Interviewer: The target is UDP-3-O-acyl-N-acetylglucosamine deacetylase from Pseudomonadota, with this sequence: MIKQRTLKRIVQATGVGLHTGKKVTLTLRPAPANTGVIYRRTDLNPPVDFPADAKSVRDTMLCTCLVNEHDVRISTVEHLNAALAGLGIDNIVIEVNAPEIPIMDGSAAPFVYLLLDAGYRRVELRQEICSH

The starting minibinder is: DDNYVRQQLIYLEALIEIGEVELSPERRREFLKRLKKFLKVLRKLIKKIKKAGNKEFYNEGRRQFKELKAIQKRLLRQ

Structure prediction before any mutation:
């Protein structure tokens, strides 16, 4: 039996972008089973989605970013990714109004507290279990 | 290579942060299950870091691993 998790409710936080030094608003949203972790830049028109899979990850000397096939990027995802993975949150949409996730205190801790404050729950799948 | 190790050390830091937060019994059990799986993989990774000769990453990873083992022991007693 595979159990997936998502948030119980939407939460927002505001922080400063490491690279721009400007205010960044982060919105975390529940998502259905099999969504995975999706980052969304809402400062672009239309908004751009970045699935957080291994193929999209690019590391630099300063930060980790996700890049799509058109070389559009979202930066500074490493600490939020680490918090999500550590808490076992599988399905989430992460919206930011900037090309970067806010740096916060430079660790995963603010994101851990934000995610625990939002709460998370299992997303029920069909009771039928696939054969292995 | 060095980027992969940096990402793993960031993940170790996040696990330590989670382990230091007061968790409900359900969340503690779920975290322990995840921690057990990750510690197996991490032990192998630290050996690879040692072979690669990056002393700073090795020392940091060793300290964080020991801290996670202590967290595991403490949470299992609850």
């Amino acid at each position: 039996m595979i159990k997936q998790r998502t948030l119980k409710r939407i939460v927002q936080a505001t922080g400063v972008g490491l690279h721009t030094g400007k205010k960044v608003t982060l919105t975390l949203r529940p998502a259905p089973a099999n969504t995975g972790v999706i980052y969304r830049r809402t400062d672009l028109n239309p908004p751009v989605d970045f699935p957080a899979d291994a193929k999209s990850v690019r590391d630099t000397m300063l930060c980790t970013c996700l890049v799509n096939e058109h070389d559009v990027r979202i930066s500074t995802v490493e600490h939020l990714n680490a918090a999500l993975a550590g808490l076992g949150i599988d399905n989430i949409v992460i919206e930011v109004n900037a090309p970067e996730i806010p740096i916060m205190d430079g660790s995963a801790a603010p994101f851990v507290y934000l995610l625990l404050d939002a709460g998370y729950r299992r997303v029920e799948l069909r009771q039928e279990i696939c054969s292995h | 290579d060095d980027n992969y190790v940096r990402q793993q050390l960031i993940y170790l830091e996040a696990l330590i942060e989670i382990g230091e937060v007061e968790l409900s019994p359900e969340r503690r059990r779920e975290f322990l299950k995840r921690l057990k799986k990750f510690l197996k993989v991490l032990r192998k990774l630290i050996k690879k870091i040692k072979k690669a000769g990056n002393k700073e990453f090795y020392n940091e990873g060793r300290r964080q691993f020991k801290e996670l083992k202590a967290i595991q022991k403490r949470l299992l007693r609850q």

Designer: All structures and binding outcomes here are computed predictions, not measurements.

Interviewer: Ile10, in the binder's first helix, rests against target Glu78. What is the expected binding outcome of I10N?

Designer: Probably greatly diminished binding. The mutant has no reliable placement on the target, so its contacts can't be read. A small polar amide may be a poor substitute for isoleucine's hydrophobic bulk. The starting design remains the running best.

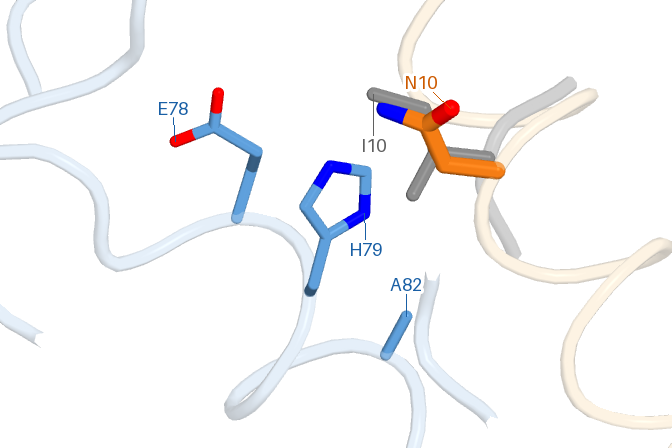
I10N, with the old side chain in gray, the new one in orange, and target Glu78, His79 and Ala82 in blue. Dashes in these pictures mark polar contacts in a single prediction; the text follows the consensus of the predictions, so the two can differ.

Interviewer: Leu15, in the same helix, touches target Gly86. Up, down or flat: how does L15P affect binding?

Designer: Sharply down, in the prediction, and again the binder's placement is uncertain. Proline lacks the backbone hydrogen that a helix needs for hydrogen bonding, so it probably distorts this one. Leu15 stays.

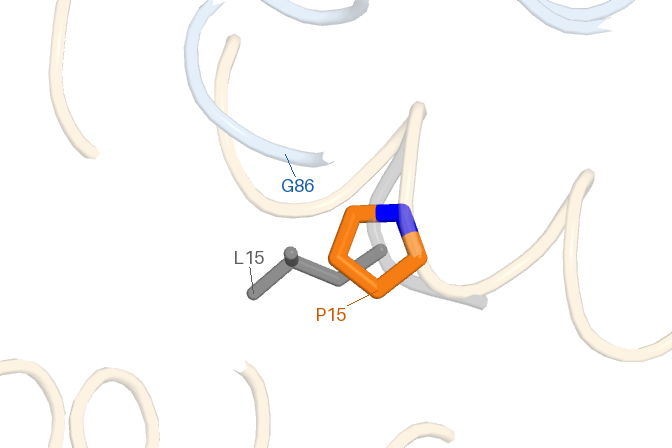
L15P beside target Gly86.

Interviewer: Arg34, in the binder's second helix, sits near another positive charge, target Arg5. Is binding preserved in the R34Y mutant?

Designer: No, it's predicted to be greatly reduced. Tyrosine removes the apparent repulsion, but there is no trustworthy bound arrangement, so contacts can't explain the loss. Arg34 stays.

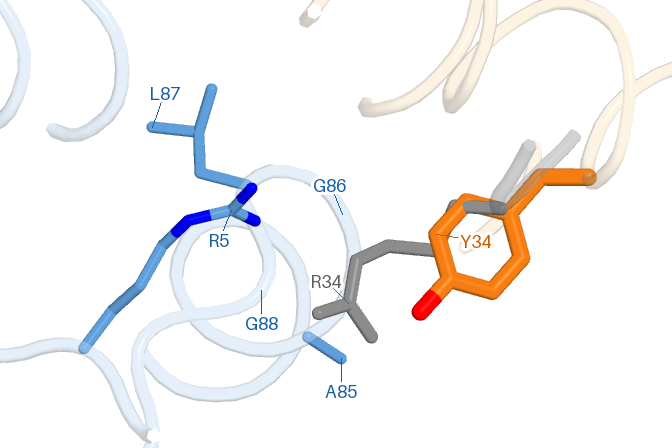
R34Y with target Arg5 and Ala85 through Gly88.

Interviewer: R34E puts an opposite charge at that position near target Arg5. Summarise the binding consequence.

Designer: Reduced predicted binding, so the starting design stands. Glu34 forms no lasting contact with the target. Two nearby positive charges evidently don't guarantee a salt bridge when one is reversed.

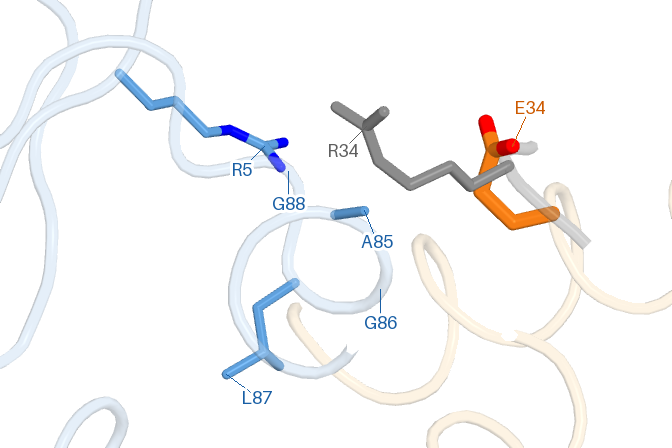
R34E with target Arg5 and Ala85 through Gly88.

Interviewer: Glu17, in the binder's first helix, lies against target Ala109. Could E17A cost the binder some grip?

Designer: No, the modelled grip tightens greatly, and this mutant becomes the running best. Ala17 touches both Ala109 and Val112 on the target, a nonpolar patch that probably suits a methyl group better than a carboxylate. Elsewhere, binder Glu26 gains a salt bridge to target Arg5, and binder Arg6 trades a hydrogen bond to target Thr64 for packing against target Glu78. Binder Leu23 and Arg27 ease away from target Leu116.

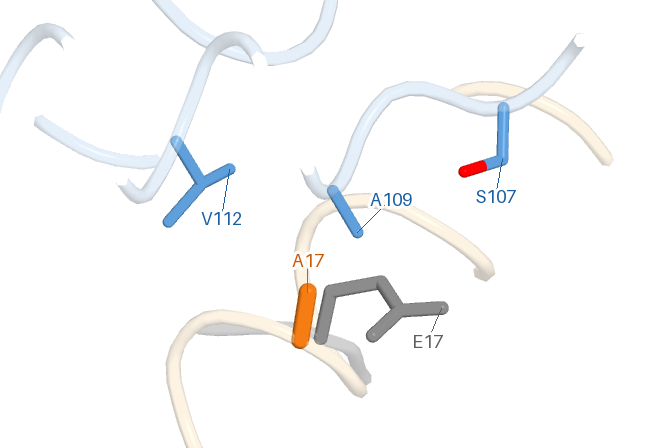
E17A with target Ser107, Ala109 and Val112.

Interviewer: Binder Arg34 now touches target Gly86 and is still near target Arg5. True or false: R34D weakens binding.

Designer: True, it is predicted to become much weaker, so the mutation is dropped. Asp34 has no stable target contact, binder Tyr11 loses target Ala82, and binder Glu26 loses its bridge to target Arg5. Both acids fare poorly here, perhaps because they repel the binder's own Glu30, one helical turn away.

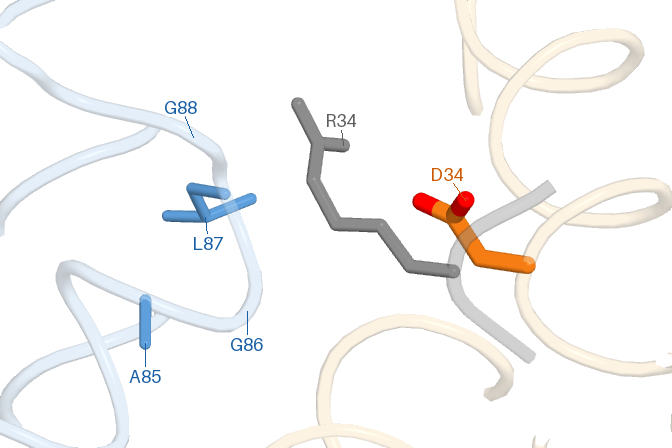
R34D with target Ala85, Gly86, Leu87 and Gly88.

Interviewer: Val21, in the binder's loop, contacts target Tyr113 and Leu116. Arg27, in its second helix, leans on target Tyr120 and hydrogen-bonds to it. What is expected of V21S with R27Q?

Designer: Probably improved binding, and both join E17A in the running best. Ser21 only grazes target Val112, Tyr113 and Leu116, while Gln27 keeps both interactions with Tyr120. Binder Ala17 now also reaches target Tyr113. A smaller loop residue may let the helix settle closer, but neither mutation appears alone, so the credit can't be divided.

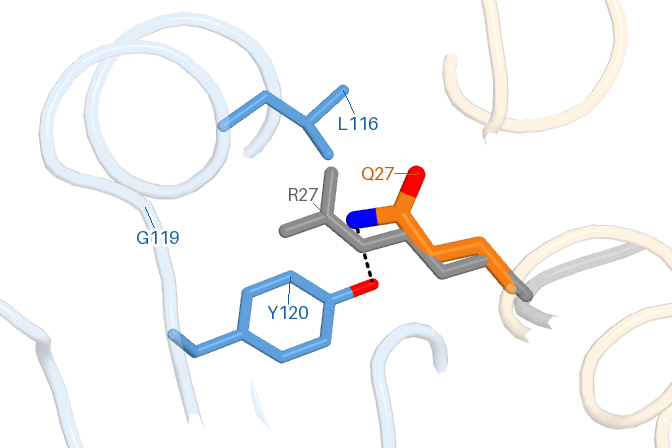
R27Q with target Leu116, Gly119 and Tyr120.

Interviewer: Glu30, in the binder's second helix, forms a salt bridge with target Arg5. Up, down or flat for E30D?

Designer: Flat, by prediction. Asp30 keeps the bridge, which suggests that either length of acid serves here. Binder Arg6 loses a hydrogen bond to the backbone of target Leu62 at no evident cost. The running best keeps Glu30.

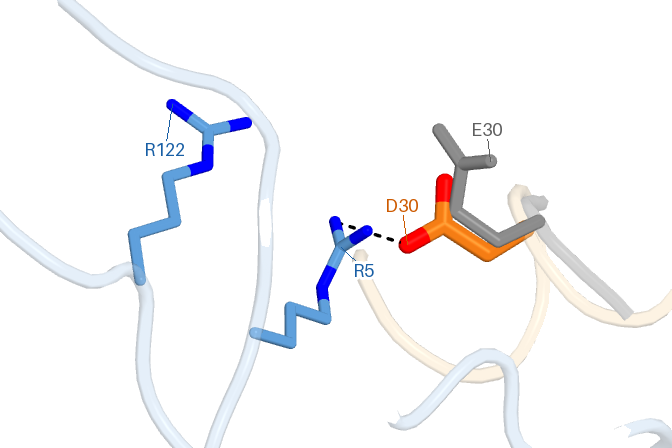
E30D with target Arg5 and Arg122.

Interviewer: Ile18, in the binder's first helix, nestles against target Gly86, Leu87 and Val112, while Leu23, in its loop, just brushes target Leu116. Is binding preserved with I18L and L23K together?

Designer: No, predicted binding falls steeply, and neither is kept. Leu18 touches target Leu87 and Leu116 but loses Gly86 and Val112, and Lys23 finds no lasting partner. Binder Gln27 lets go of target Tyr120. New hydrogen bonds from binder Arg6 and Arg34, to the backbones of target Met61 and Gly86 respectively, don't compensate. Leucine's different branching may spoil the fit, or lysine may unsettle the loop.

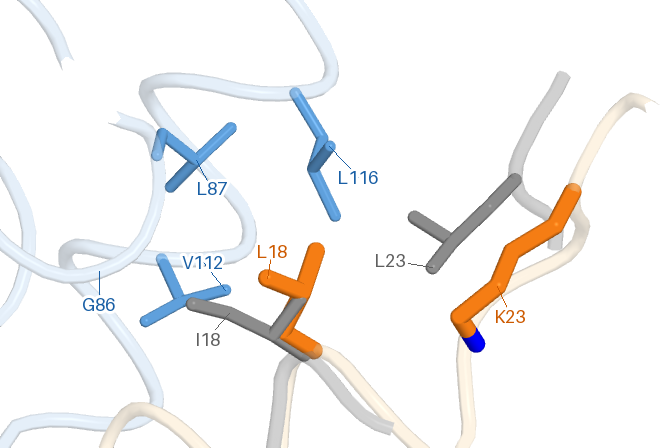
I18L and L23K with target Gly86, Leu87, Val112 and Leu116.

Interviewer: Phe31, in the binder's second helix, makes only glancing contact with target Gly86. Summarise the consequence of F31N.

Designer: Reduced binding in the model, so Phe31 stays. Asn31 has no consistent target contact, though so little is lost that the interface hardly explains the drop. The aromatic ring may help hold the binder's helices together.

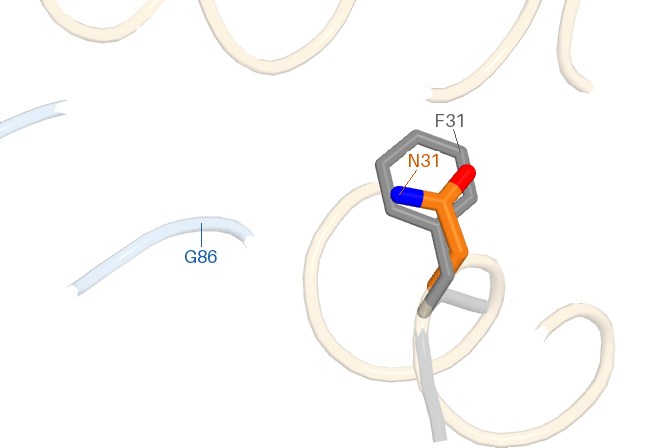
F31N near target Gly86.

Interviewer: Leu12, in the binder's first helix, has no regular contact with the target. Could L12A loosen the grip?

Designer: No, the predicted grip tightens, and L12A enters the running best. Ala12 doesn't engage the target either, so contacts don't account for the gain. Alanine favors helices, and an indirect effect on the binder's shape is possible.

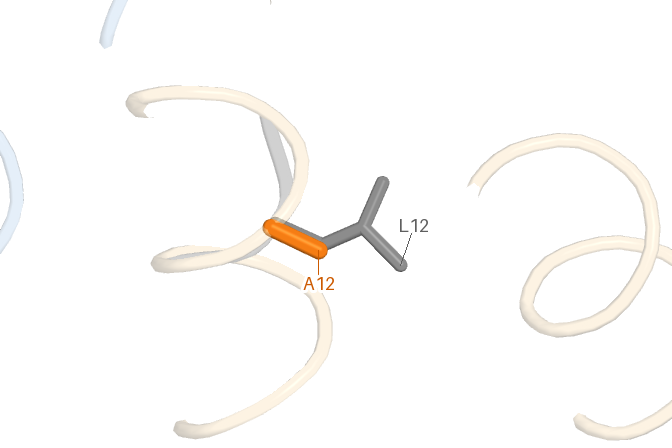
L12A, with no target residue close enough to draw.

Interviewer: In this running best, binder Arg34 still lies near target Arg5. True or false: R34Y weakens binding in this background.

Designer: True, it is expected to be weaker. Tyr34 settles against target Gly86 and Gly88, but binder Glu26 loses its salt bridge to target Arg5. Arginine stays, having outperformed tyrosine and both acids. Its length and positive charge may help organize the second helix in a way that none of them can.

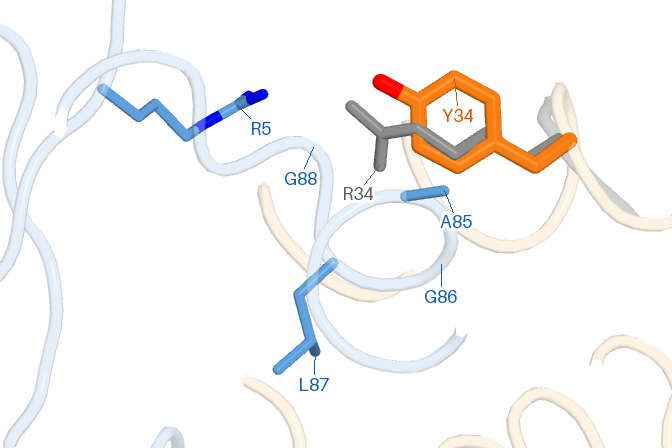
R34Y alongside target Arg5, Gly86 and Gly88.

Interviewer: Binder Ile10 now touches target Glu78 and His79. What is the expected outcome of I10R?

Designer: Probably diminished binding, so Ile10 stays. Arg10 touches Glu78 without forming a salt bridge, and loses His79. Binder Arg6 loses its own bridge to Glu78, and binder Tyr11 and Ala17 lose target Ala82 and Tyr113 respectively, although binder Leu15 gains target Gly86. Together with the asparagine result, this suggests that the site prefers a compact hydrophobic side chain despite the neighboring acid.

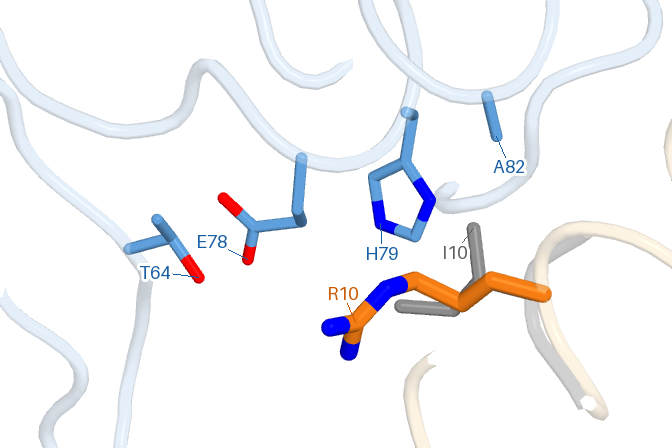
I10R with target Thr64, Glu78, His79 and Ala82.

Interviewer: Glu20, at the end of the binder's first helix, has no stable target partner. Up, down or flat for E20K?

Designer: Computed binding is flat. Lys20 has no such partner either, which probably explains why reversing the charge matters so little. The running best is unchanged.

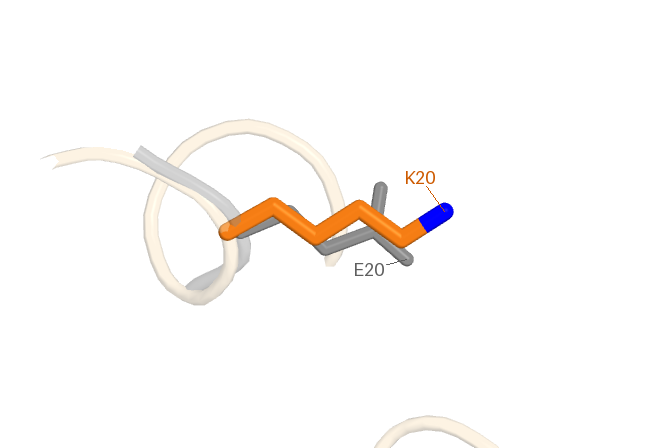
E20K, with no target residue near enough to show.

Interviewer: Asn3, near the start of that helix, rests on target Asp59. Is binding preserved in the N3H mutant?

Designer: Yes, essentially preserved in the prediction. His3 keeps Asp59 and adds target Thr60, but an extra contact at the edge of the interface seems to be worth little. Asn3 stays.

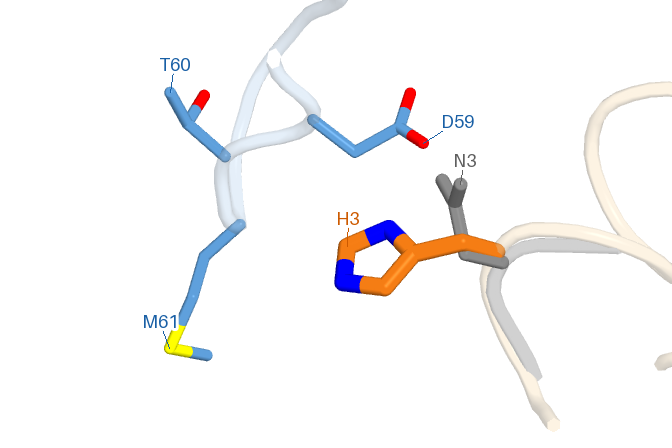
N3H with target Asp59, Thr60 and Met61.

Interviewer: In the binder's first helix, Tyr11 covers target Ala82, Ala85 and Gly86, and Ala17 meets target Ala109, Val112 and Tyr113. Summarise the consequence of Y11D with A17M.

Designer: Greatly reduced predicted binding, and neither is carried forward. Asp11 retains only Ala82, and Met17 only Ala109. The salt bridges from binder Arg6 to target Glu78 and from binder Glu26 to target Arg5 also go, despite some new packing elsewhere. Aspartate probably can't cover a nonpolar surface as a ring does, and methionine may be too bulky, but either mutation could dominate.

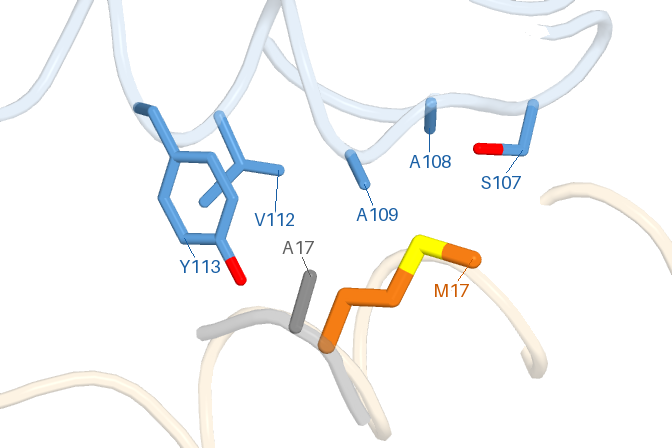
A17M with target Ala109, Val112 and Tyr113.

Interviewer: Arg6, in the binder's first helix, lies against target Glu78, forms a salt bridge with it, and hydrogen-bonds to the backbone of target Leu62. Could R6G cost some grip?

Designer: No, the modelled grip stays about as before. Gly6 loses all those interactions, so the contacts alone would mislead. Polar interactions may give little net benefit when water can satisfy the same groups. The running best retains Arg6.

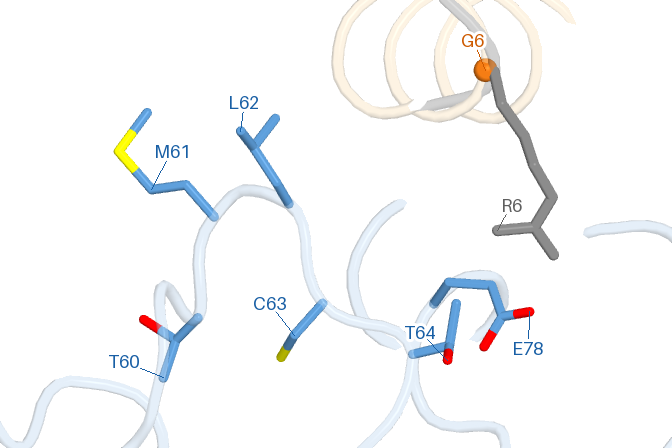
R6G with target Thr60 through Thr64 and Glu78.

Interviewer: Back to binder Asn3, against target Asp59. True or false: N3Y weakens binding.

Designer: False; predicted binding barely shifts, and Asn3 stays. Tyr3 also rests on Asp59. With asparagine, histidine and tyrosine performing alike, the position appears tolerant of size and shape.

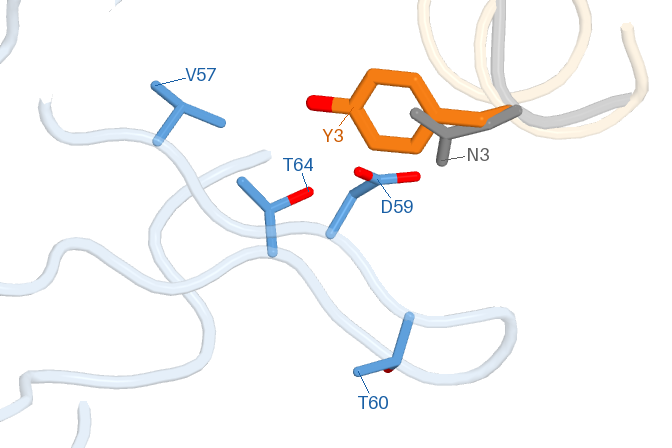
N3Y with target Val57, Asp59, Thr60 and Thr64.

Interviewer: Glu13, in the binder's first helix, skims target Ser107. What is the expected outcome of E13Q?

Designer: Probably unchanged binding, so it isn't kept. Gln13 sits more fully against Ser107 and hydrogen-bonds to the backbone of target Ala108. The new bond may merely replace one with water.

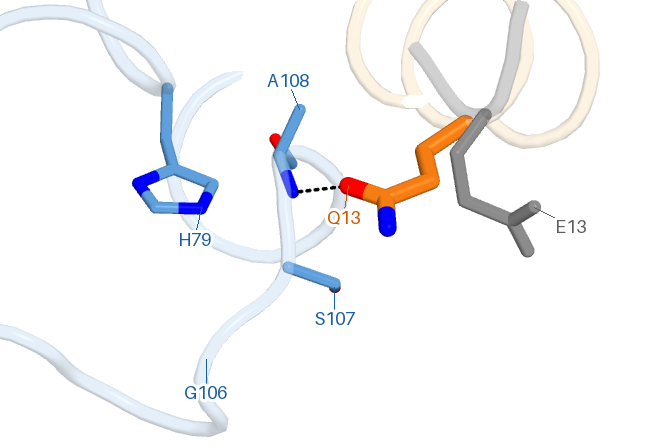
E13Q with target His79, Gly106, Ser107 and Ala108.

Interviewer: Which design is best overall?

Designer: The one carrying L12A, E17A, V21S and R27Q. It is predicted to bind far better than the start, with a confidently modelled interface. Its sequence is: DDNYVRQQLIYAEALIAIGESELSPEQRREFLKRLKKFLKVLRKLIKKIKKAGNKEFYNEGRRQFKELKAIQKRLLRQ

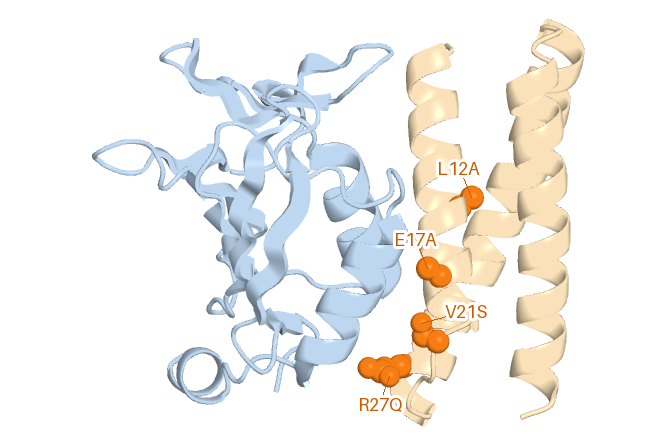
The whole final complex, with the target in pale blue, the binder in pale orange, and the side chains changed by L12A, E17A, V21S and R27Q as orange spheres.

Interviewer: What does this target want from a binder?

Designer: The predictions favor a closely fitting, largely nonpolar face on the binder's first helix. That means hydrophobic Ile10 against target Glu78 and His79, aromatic Tyr11 across target Ala82, Ala85 and Gly86, and branched Ile18 against target Gly86, Leu87 and Val112. The case for Tyr11 and Ile18 is less certain, as it rests on double mutants. The clearest gain comes from small, uncharged Ala17, which ends up against target Ala109, Val112 and Tyr113. Binder Gln7 and Ala14 also meet the target, at Thr64 and Ala82, but are never varied.

On the binder's second helix, the favored design has acidic Glu26 pairing with target Arg5 and Arg122, and Gln27 against target Tyr120. The predictions support binder Ser21 and Gln27 as a pair, and also Ala12, Phe31 and Arg34, whose value isn't apparent from their target contacts. Binder positions 3, 6, 13, 20 and 30 accept the mutations tried with little predicted change.

Interviewer: And what should a binder avoid?

Designer: The predictions go against proline within the first helix, asparagine or arginine at position 10, glutamate at 17, asparagine at 31, and an acid or tyrosine at 34. They also disfavor I18L with L23K, and Y11D with A17M. Overall, they favor preserving the snug nonpolar fit over adding polar contacts around its edge.